Target sequence: MQRDMDLIRKLLIGIVDRDFSSIYNEYSREVIDYHMDLLEQEGYIEYTFKTKSGSTIKGLTWKGHDFLEVIKKDTFWEKIKPELKKHTIPLSFEIIVPFIKEIIARQFSQEK

Starting binder sequence: NRPERNFLILLPADISPAGLREAREATRRSGLVDDDQLEELFRAIERALAAAAPDVPMLTFDVFVDEDGNLTVDVRQ

Structure prediction before any mutation:
Amino acid sequence: MQRDMDLIRKLLIGIVDRDFSSIYNEYSREVIDYHMDLLEQEGYIEYTFKTKSGSTIKGLTWKGHDFLEVIKKDTFWEKIKPELKKHTIPLSFEIIVPFIKEIIARQFSQEK
Amino acid sequence: NRPERNFLILLPADISPAGLREAREATRRSGLVDDDQLEELFRAIERALAAAAPDVPMLTFDVFVDEDGNLTVDVRQ
Repeated sequence: MQRDMDLIRKLLIGIVDRDFSSIYNEYSREVIDYHMDLLEQEGYIEYTFKTKSGSTIKGLTWKGHDFLEVIKKDTFWEKIKPELKKHTIPLSFEIIVPFIKEIIARQFSQEK
Repeated sequence: NRPERNFLILLPADISPAGLREAREATRRSGLVDDDQLEELFRAIERALAAAAPDVPMLTFDVFVDEDGNLTVDVRQ
């Protein structure tokens, strides 16, 4: 299954906003579950428990909060998203977050 | 008093009775809520499941427990 970075962003926002309803209307449960598993695997979200029938999400980890912070603004996201695709940046915190911060820093370093 | 707590419960709208019992027991073992809060929470969940629209695949429960032990459940679908 191909990674959808728009869905990754929506899931992180949904946890903070406490609402997944629009996401379940837009994406299948299988696609959402795949991306939630990626987020848990990479240490962005924490479950209290997961069962076959349902789950309880504790929230974002500190990595999840830091990742969301750099992708949450729409204007930044539209600039960041093509760079992630162009460079095939892995989802791991230690790679993707510093890469995004460098993009953001370059965007504002020319301001006078 | 215990500190304030927020957590999200995600359940399929068509969850079986066995699945709901599993979710209830997992919630009890997690220590997120006491026995009275657990009863109140799952009463609200059962009401929401019974009222769910036919085409809703999943329900989201935004649960808040304040310092005094008062429970608030907001349902999203």

The target was a DUF2513 domain-containing protein from the Bacillus subtilis group. The 77-residue minibinder laid its first strand alongside target Ser55 and Ile57, pairing backbone to backbone. Its first helix faced target Phe49 and Thr51, while its other strands reached target Arg18, Asp19, Tyr24 and Arg29. All structures and changes in binding described here were computed, not measured.

## Mutant 1

Phe7→Tyr/Ile15→Leu altered two binder contacts. Phe7 lay against target Thr56 and made a backbone hydrogen bond to target Arg18, while Ile15 met target Ser53. The prediction: essentially no change in binding. Both conservative replacements kept those contacts, and binder Leu8 added packing with target Phe20 and Ile57. The starting design remained the running best.

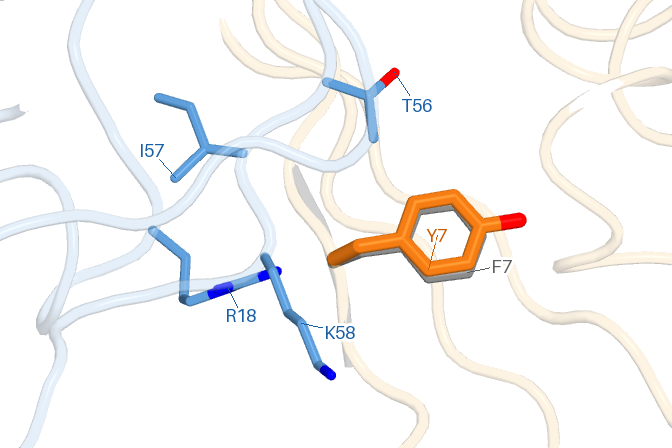
Phe7→Tyr near target Arg18 and Thr56, with the old side chain gray, the new one orange and target residues blue. Here and below, any dashes link polar atoms that lie close in one sampled model; the text follows the consensus of the predictions, so the two can differ.

## Mutant 2

In the binder's first helix, Glu22 rested on target Thr51 and Thr27 grazed target Phe49. Under Glu22→Ile/Thr27→Ile, predicted affinity moved downward. Ile27 reached target Phe49, but Ile22 had no lasting partner and binder Ile9 lost target Thr56. The new hydrophobic contact apparently did not cover the losses.

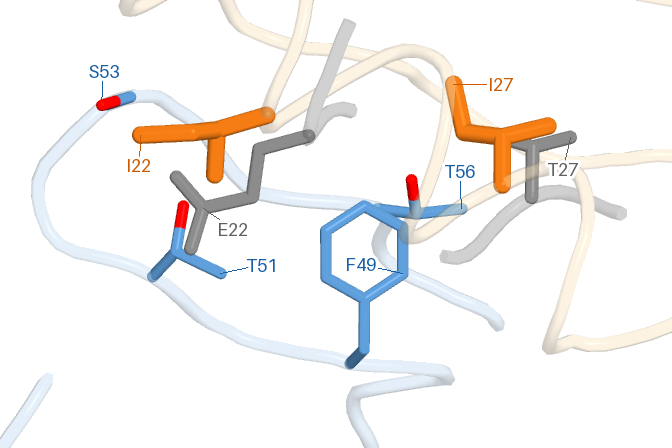
Glu22→Ile/Thr27→Ile with target Phe49, Thr51 and Thr56.

## Mutant 3

Binder Ile9 sat against target Thr56, and Met58 spanned target Tyr24 and Arg29. With Ile9→Val/Met58→Ile made, the binder was expected to bind worse. Val9 only brushed the target strand, and Ile58 kept target Tyr24 alone, which binder Pro57 also met. Shorter side chains may have loosened both patches.

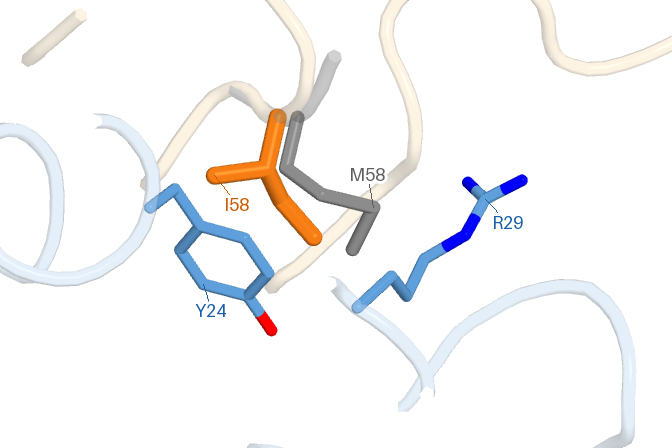
Met58→Ile beside target Tyr24 and Arg29.

## Mutant 4

Leu10→Ser/Gln77→Arg changed the binder's first strand and its last residue. Leu10 nestled against target Phe20 and Ile57 and paired with the backbone of target Ser55, while Gln77 skimmed target Ser21. The prediction: a far worse binder. No reliable complex emerged. Losing leucine's hydrophobic bulk was the likelier cause, though the two substitutions were not separated.

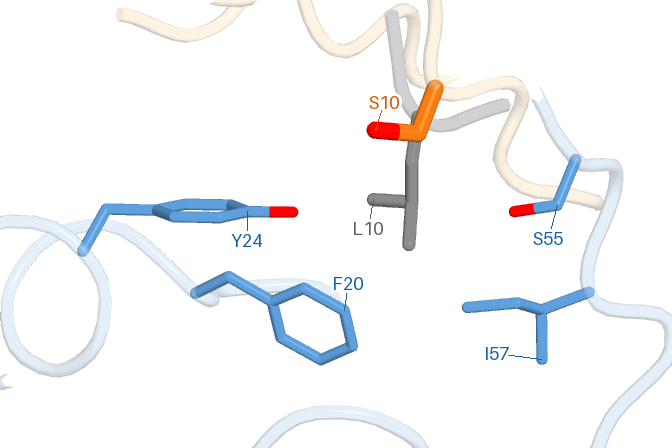
Leu10→Ser among target Phe20, Ser55 and Ile57.

## Mutant 5

Binder Leu8 touched target Ile15 and Arg18 and paired with the backbone of target Ile57. Binder Arg76 formed a salt bridge with target Asp19 and hydrogen-bonded to the backbone of target Arg18. Under Leu8→Phe/Arg76→His, computed affinity fell. Phe8 kept the pairing and gained target Asp19, Phe20 and Ile57 as packing partners, but lost target Ile15. His76 still touched target Asp19 without either polar bond, a loss the ring's added contacts may not have offset.

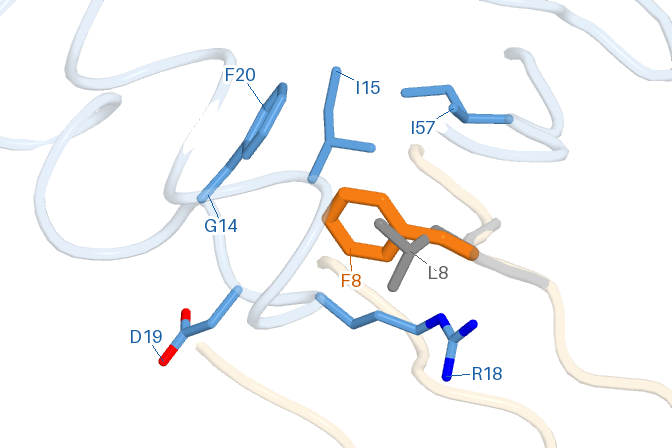
Leu8→Phe with target Ile15, Arg18, Phe20 and Ile57.

## Mutant 6

Leu8→Tyr/Arg76→Ala replaced the same pair, which flanked target Arg18 and Asp19. With these substitutions, the binder was predicted to bind far worse, and it could not be placed with confidence. Tyrosine may have crowded a hydroxyl into a largely nonpolar site, while alanine could not supply arginine's charge.

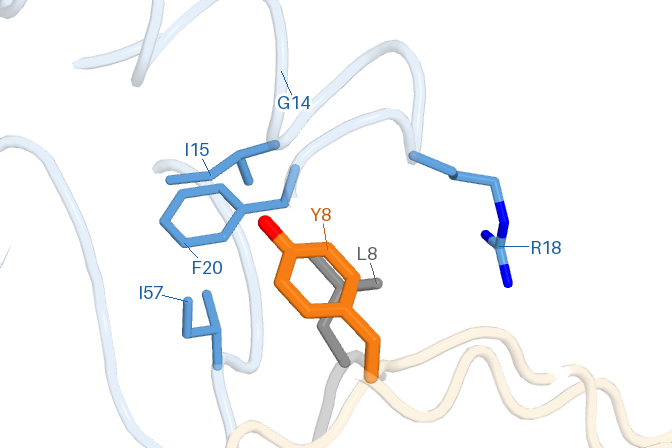
Leu8→Tyr with target Ile15, Arg18, Phe20 and Ile57.

## Mutant 7

Ile15→Asp/Met58→Ile changed the binder's contacts with target Ser53 and with target Tyr24 and Arg29, respectively. The prediction: a worse binder. Asp15 hydrogen-bonded to the serine, and this time Ile58 retained both partners, so the contacts did not explain the decline. Both Ile58 mutants had lost ground, hinting that flexible methionine fitted better than a branched residue.

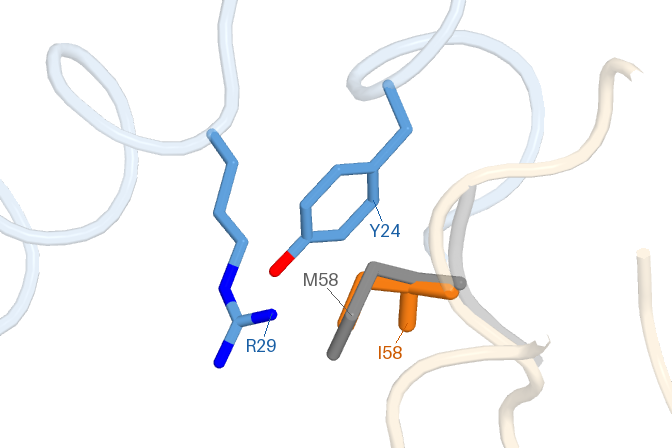
Met58→Ile next to target Tyr24 and Arg29.

## Mutant 8

On the binder's first helix, Gly19 was just within reach of target Ser53, and Ala26 touched target Phe49. Under Gly19→Glu/Ala26→Leu, predicted affinity moved upward. Glu19 met the serine and hydrogen-bonded to it, while Leu26 lay against the phenylalanine, plausibly covering more of its ring. Binder Ile15 and Glu22 lost their packing with target Ser53 and Thr51. This mutant became the running best.

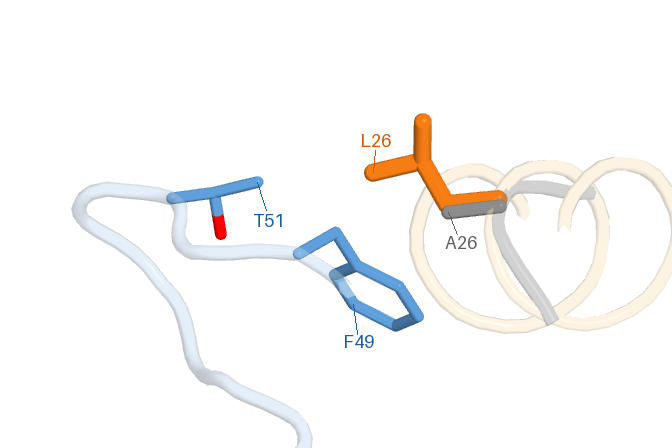
Ala26→Leu beside target Phe49 and Thr51.

## Mutant 9

Asp36 and Glu39, in the binder's second helix, had no persistent contact with the target. With Asp36→Ala/Glu39→Asp made, the binder was expected to bind about equally well. The replacements also stayed clear of the target, which probably explained the tolerance. Neither was kept.

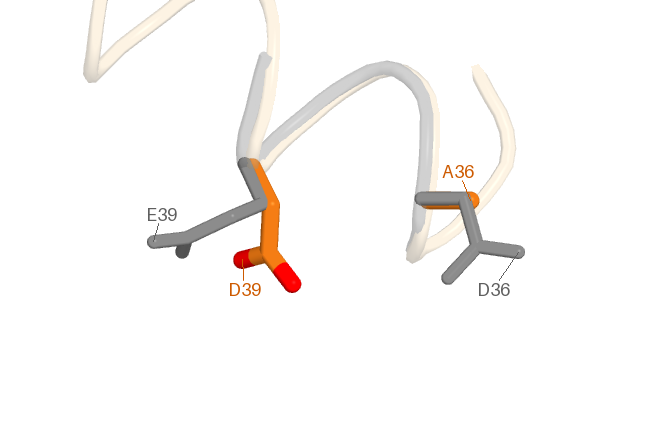
Asp36→Ala/Glu39→Asp, with no target residue close enough to draw.

## Mutant 10

Glu19→Gly/Arg43→Glu reverted the binder residue bonded to target Ser53 and reversed a charge away from the interface. The prediction: about the same binding. The hydrogen bond vanished, while binder Ile15 and Glu22 recovered their earlier contacts. That suggested Glu19 was dispensable and Leu26 had mattered more, though the second substitution blurred the comparison. The running best stood.

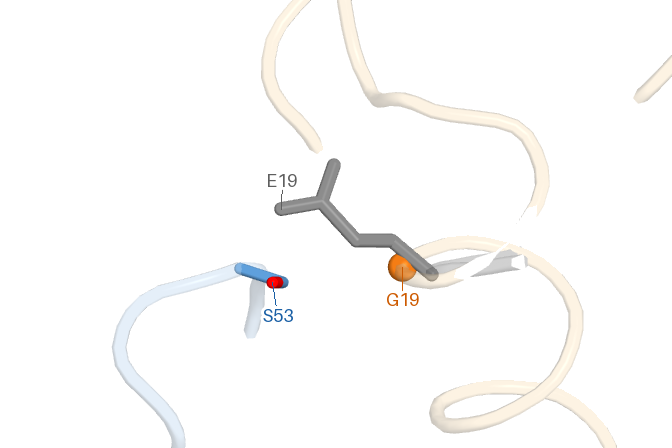
Glu19→Gly near target Ser53.

## Mutant 11

Binder Asn6 lay at the fringe of target Arg18 and Lys58, and Leu26 leaned on target Phe49. Under Asn6→Arg/Leu26→Ala, modelled affinity declined. Arg6 pressed against target Arg18, bringing positive charges together. Ala26 still touched target Phe49, joined by binder Thr27 and Ser30. Repulsion, the smaller hydrophobic side chain, or both could have been responsible.

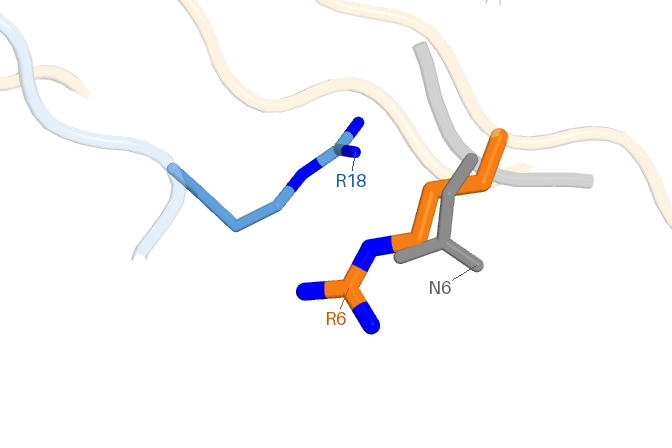
Asn6→Arg beside target Arg18.

## Mutant 12

In the binder's pairing strand, Ile9 rested on target Thr56 and Leu11 glanced off target Ser53 and Gly54. With Ile9→Ala/Leu11→Tyr made, the binder was predicted to bind much worse. No dependable binding arrangement was found. Removing bulk at one position and adding a ring nearby may have upset the strand's fit.

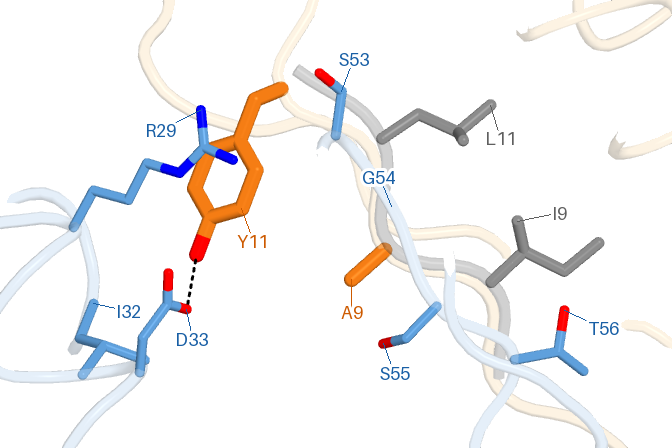
Ile9→Ala/Leu11→Tyr along target Ser53, Gly54, Ser55 and Thr56.

## Mutant 13

Ala18→Glu/Ala23→Ile returned to the binder's first helix, where Ala18 had no regular target partner and Ala23 scarcely reached target Phe49. The prediction: a better binder. Glu18 remained off the interface, while Ile23 settled against target Phe49, Ser53 and Gly54. Filling that space with a hydrophobic side chain was the likely benefit, although Ile23 was not tried alone. Both substitutions entered the running best.

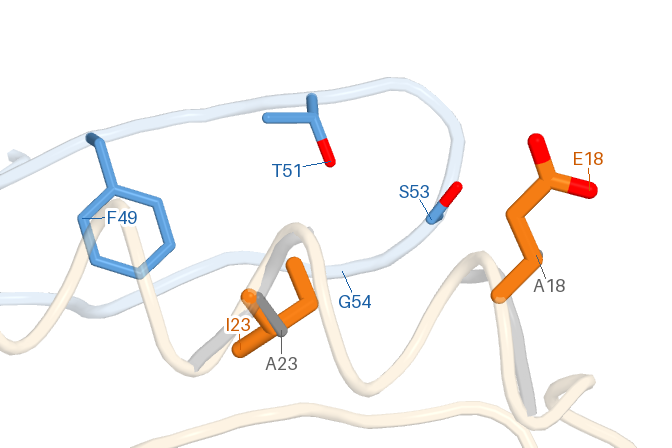
Ala18→Glu/Ala23→Ile with target Phe49, Ser53 and Gly54.

## Mutant 14

Binder Glu19 hydrogen-bonded to target Ser53, and Gln77 sat at the edge of target Ser21 and Asn25. Under Glu19→Lys/Gln77→Met, predicted affinity hardly moved. Lys19 touched the serine without the bond, binder Ile23 lost that same partner, and Met77 stayed peripheral. Position 19 again seemed permissive, even of opposite charge. The running best was unchanged.

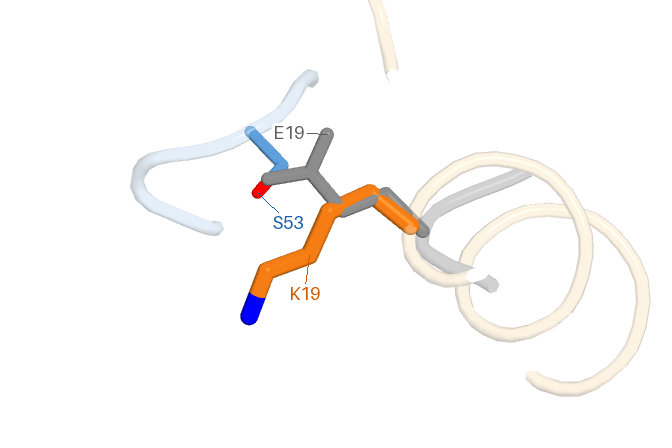
Glu19→Lys near target Ser53.

## Mutant 15

Ile9→His/Gln77→Ser replaced the binder's contact with target Thr56 and its loosely engaged last residue. With this pair, the binder was expected to bind far worse. Yet His9 hydrogen-bonded to target Thr56 and reached target Phe49, while Ser77 remained marginal. Since position 77 had tolerated methionine, histidine was the stronger suspect, perhaps because a polar ring fitted poorly where isoleucine had been.

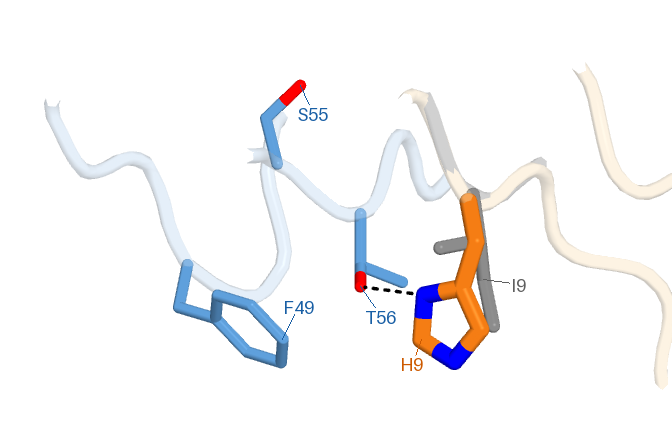
Ile9→His with target Phe49, Ser55 and Thr56.

## Mutant 16

Leu32→Phe/Arg76→Asn changed a binder loop residue lying against target Thr48 and the arginine that, in the running best, simply rested on target Asp19. The prediction: a worse binder. Phe32 lost steady hold of the target. Asn76 kept the aspartate contact and hydrogen-bonded to the backbone of target Arg18. The missing loop contact or positive charge may have outweighed that bond.

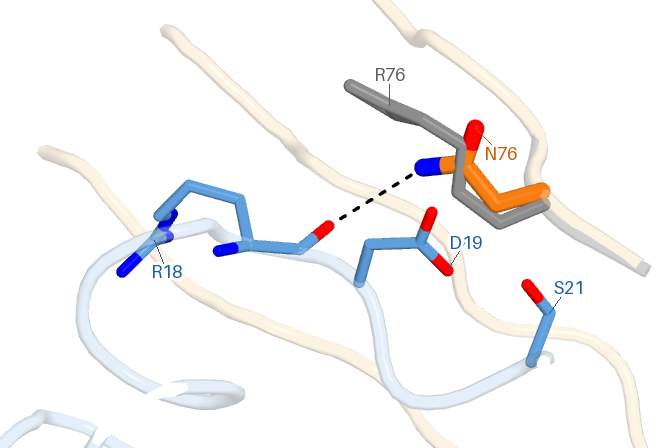
Arg76→Asn beside target Arg18, Asp19 and Ser21.

## Mutant 17

Binder Pro12 touched target Arg29 and Ser53, while Val63 only brushed target Arg18. Under Pro12→Thr/Val63→Tyr, computed affinity dropped sharply. Thr12 made hydrogen bonds to the backbone of target Ser53 but lost target Arg29, and Tyr63 found no stable partner. Contacts shifted elsewhere too, with binder Ile23 leaving target Ser53 and Arg76 leaving target Asp19. Losing proline's rigidity or accommodating tyrosine may have disturbed the wider fit.

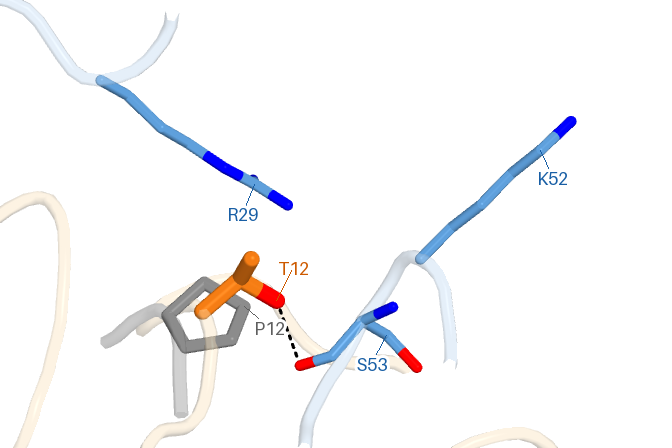
Pro12→Thr with target Arg29 and Ser53.

## Mutant 18

Binder Ile9 lay on target Thr56, and Glu22 now only skirted target Thr51 and Ser53. With Ile9→Phe/Glu22→Arg made, the binder was predicted to bind worse. Phe9 kept target Thr56 and Arg22 remained peripheral. Binder Thr60 gained a hydrogen bond to the backbone of target Phe20, while Ile23 lost target Ser53. These small shifts gave no clear explanation, though isoleucine's shape may have suited the strand better.

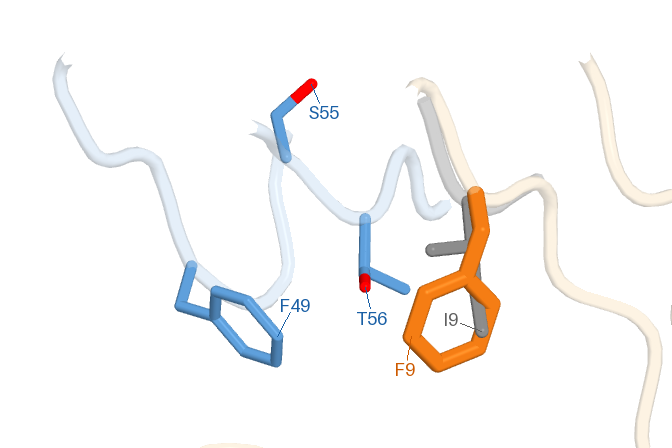
Ile9→Phe with target Phe49, Ser55 and Thr56.

## The final design

Mutant 13 was the best overall, carrying Ala18→Glu/Gly19→Glu/Ala23→Ile/Ala26→Leu. It was predicted to bind far better than the starting design, with a confidently modelled interface.

Final binder sequence: NRPERNFLILLPADISPEELREIRELTRRSGLVDDDQLEELFRAIERALAAAAPDVPMLTFDVFVDEDGNLTVDVRQ

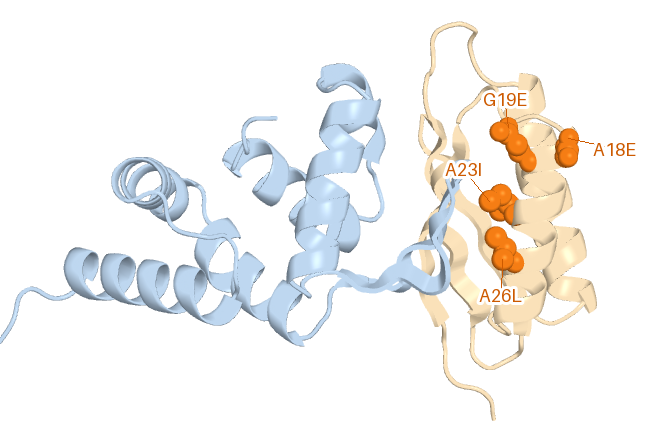
The final complex, with the target pale blue, the binder pale orange and side chains that differ from the start as orange spheres.

The predictions favored a binder strand paired with target Ser55 and Ile57 and lined with aliphatic side chains: Leu8 against target Ile15 and Arg18, Ile9 against target Thr56, and Leu10 against target Phe20 and Ile57. Every mutant that made one of these smaller, polar or aromatic fared worse, though each carried a second substitution. The clearest room for gain lay around target Phe49, where both improved mutants put a larger aliphatic residue in place of alanine, at binder positions 23 and 26.

Around that core, the predictions favored keeping binder Pro12 near target Arg29 and Ser53, Leu32 on target Thr48, Met58 across target Tyr24 and Arg29, and Arg76 by target Asp19. Binder Asp62 held a salt bridge to target Arg18 but was never varied. Binder position 19 and the tested sites on the second helix appeared tolerant. The predictions argued for caution in placing positive charge beside target Arg18, and against trading hydrophobic fit for a new hydrogen bond.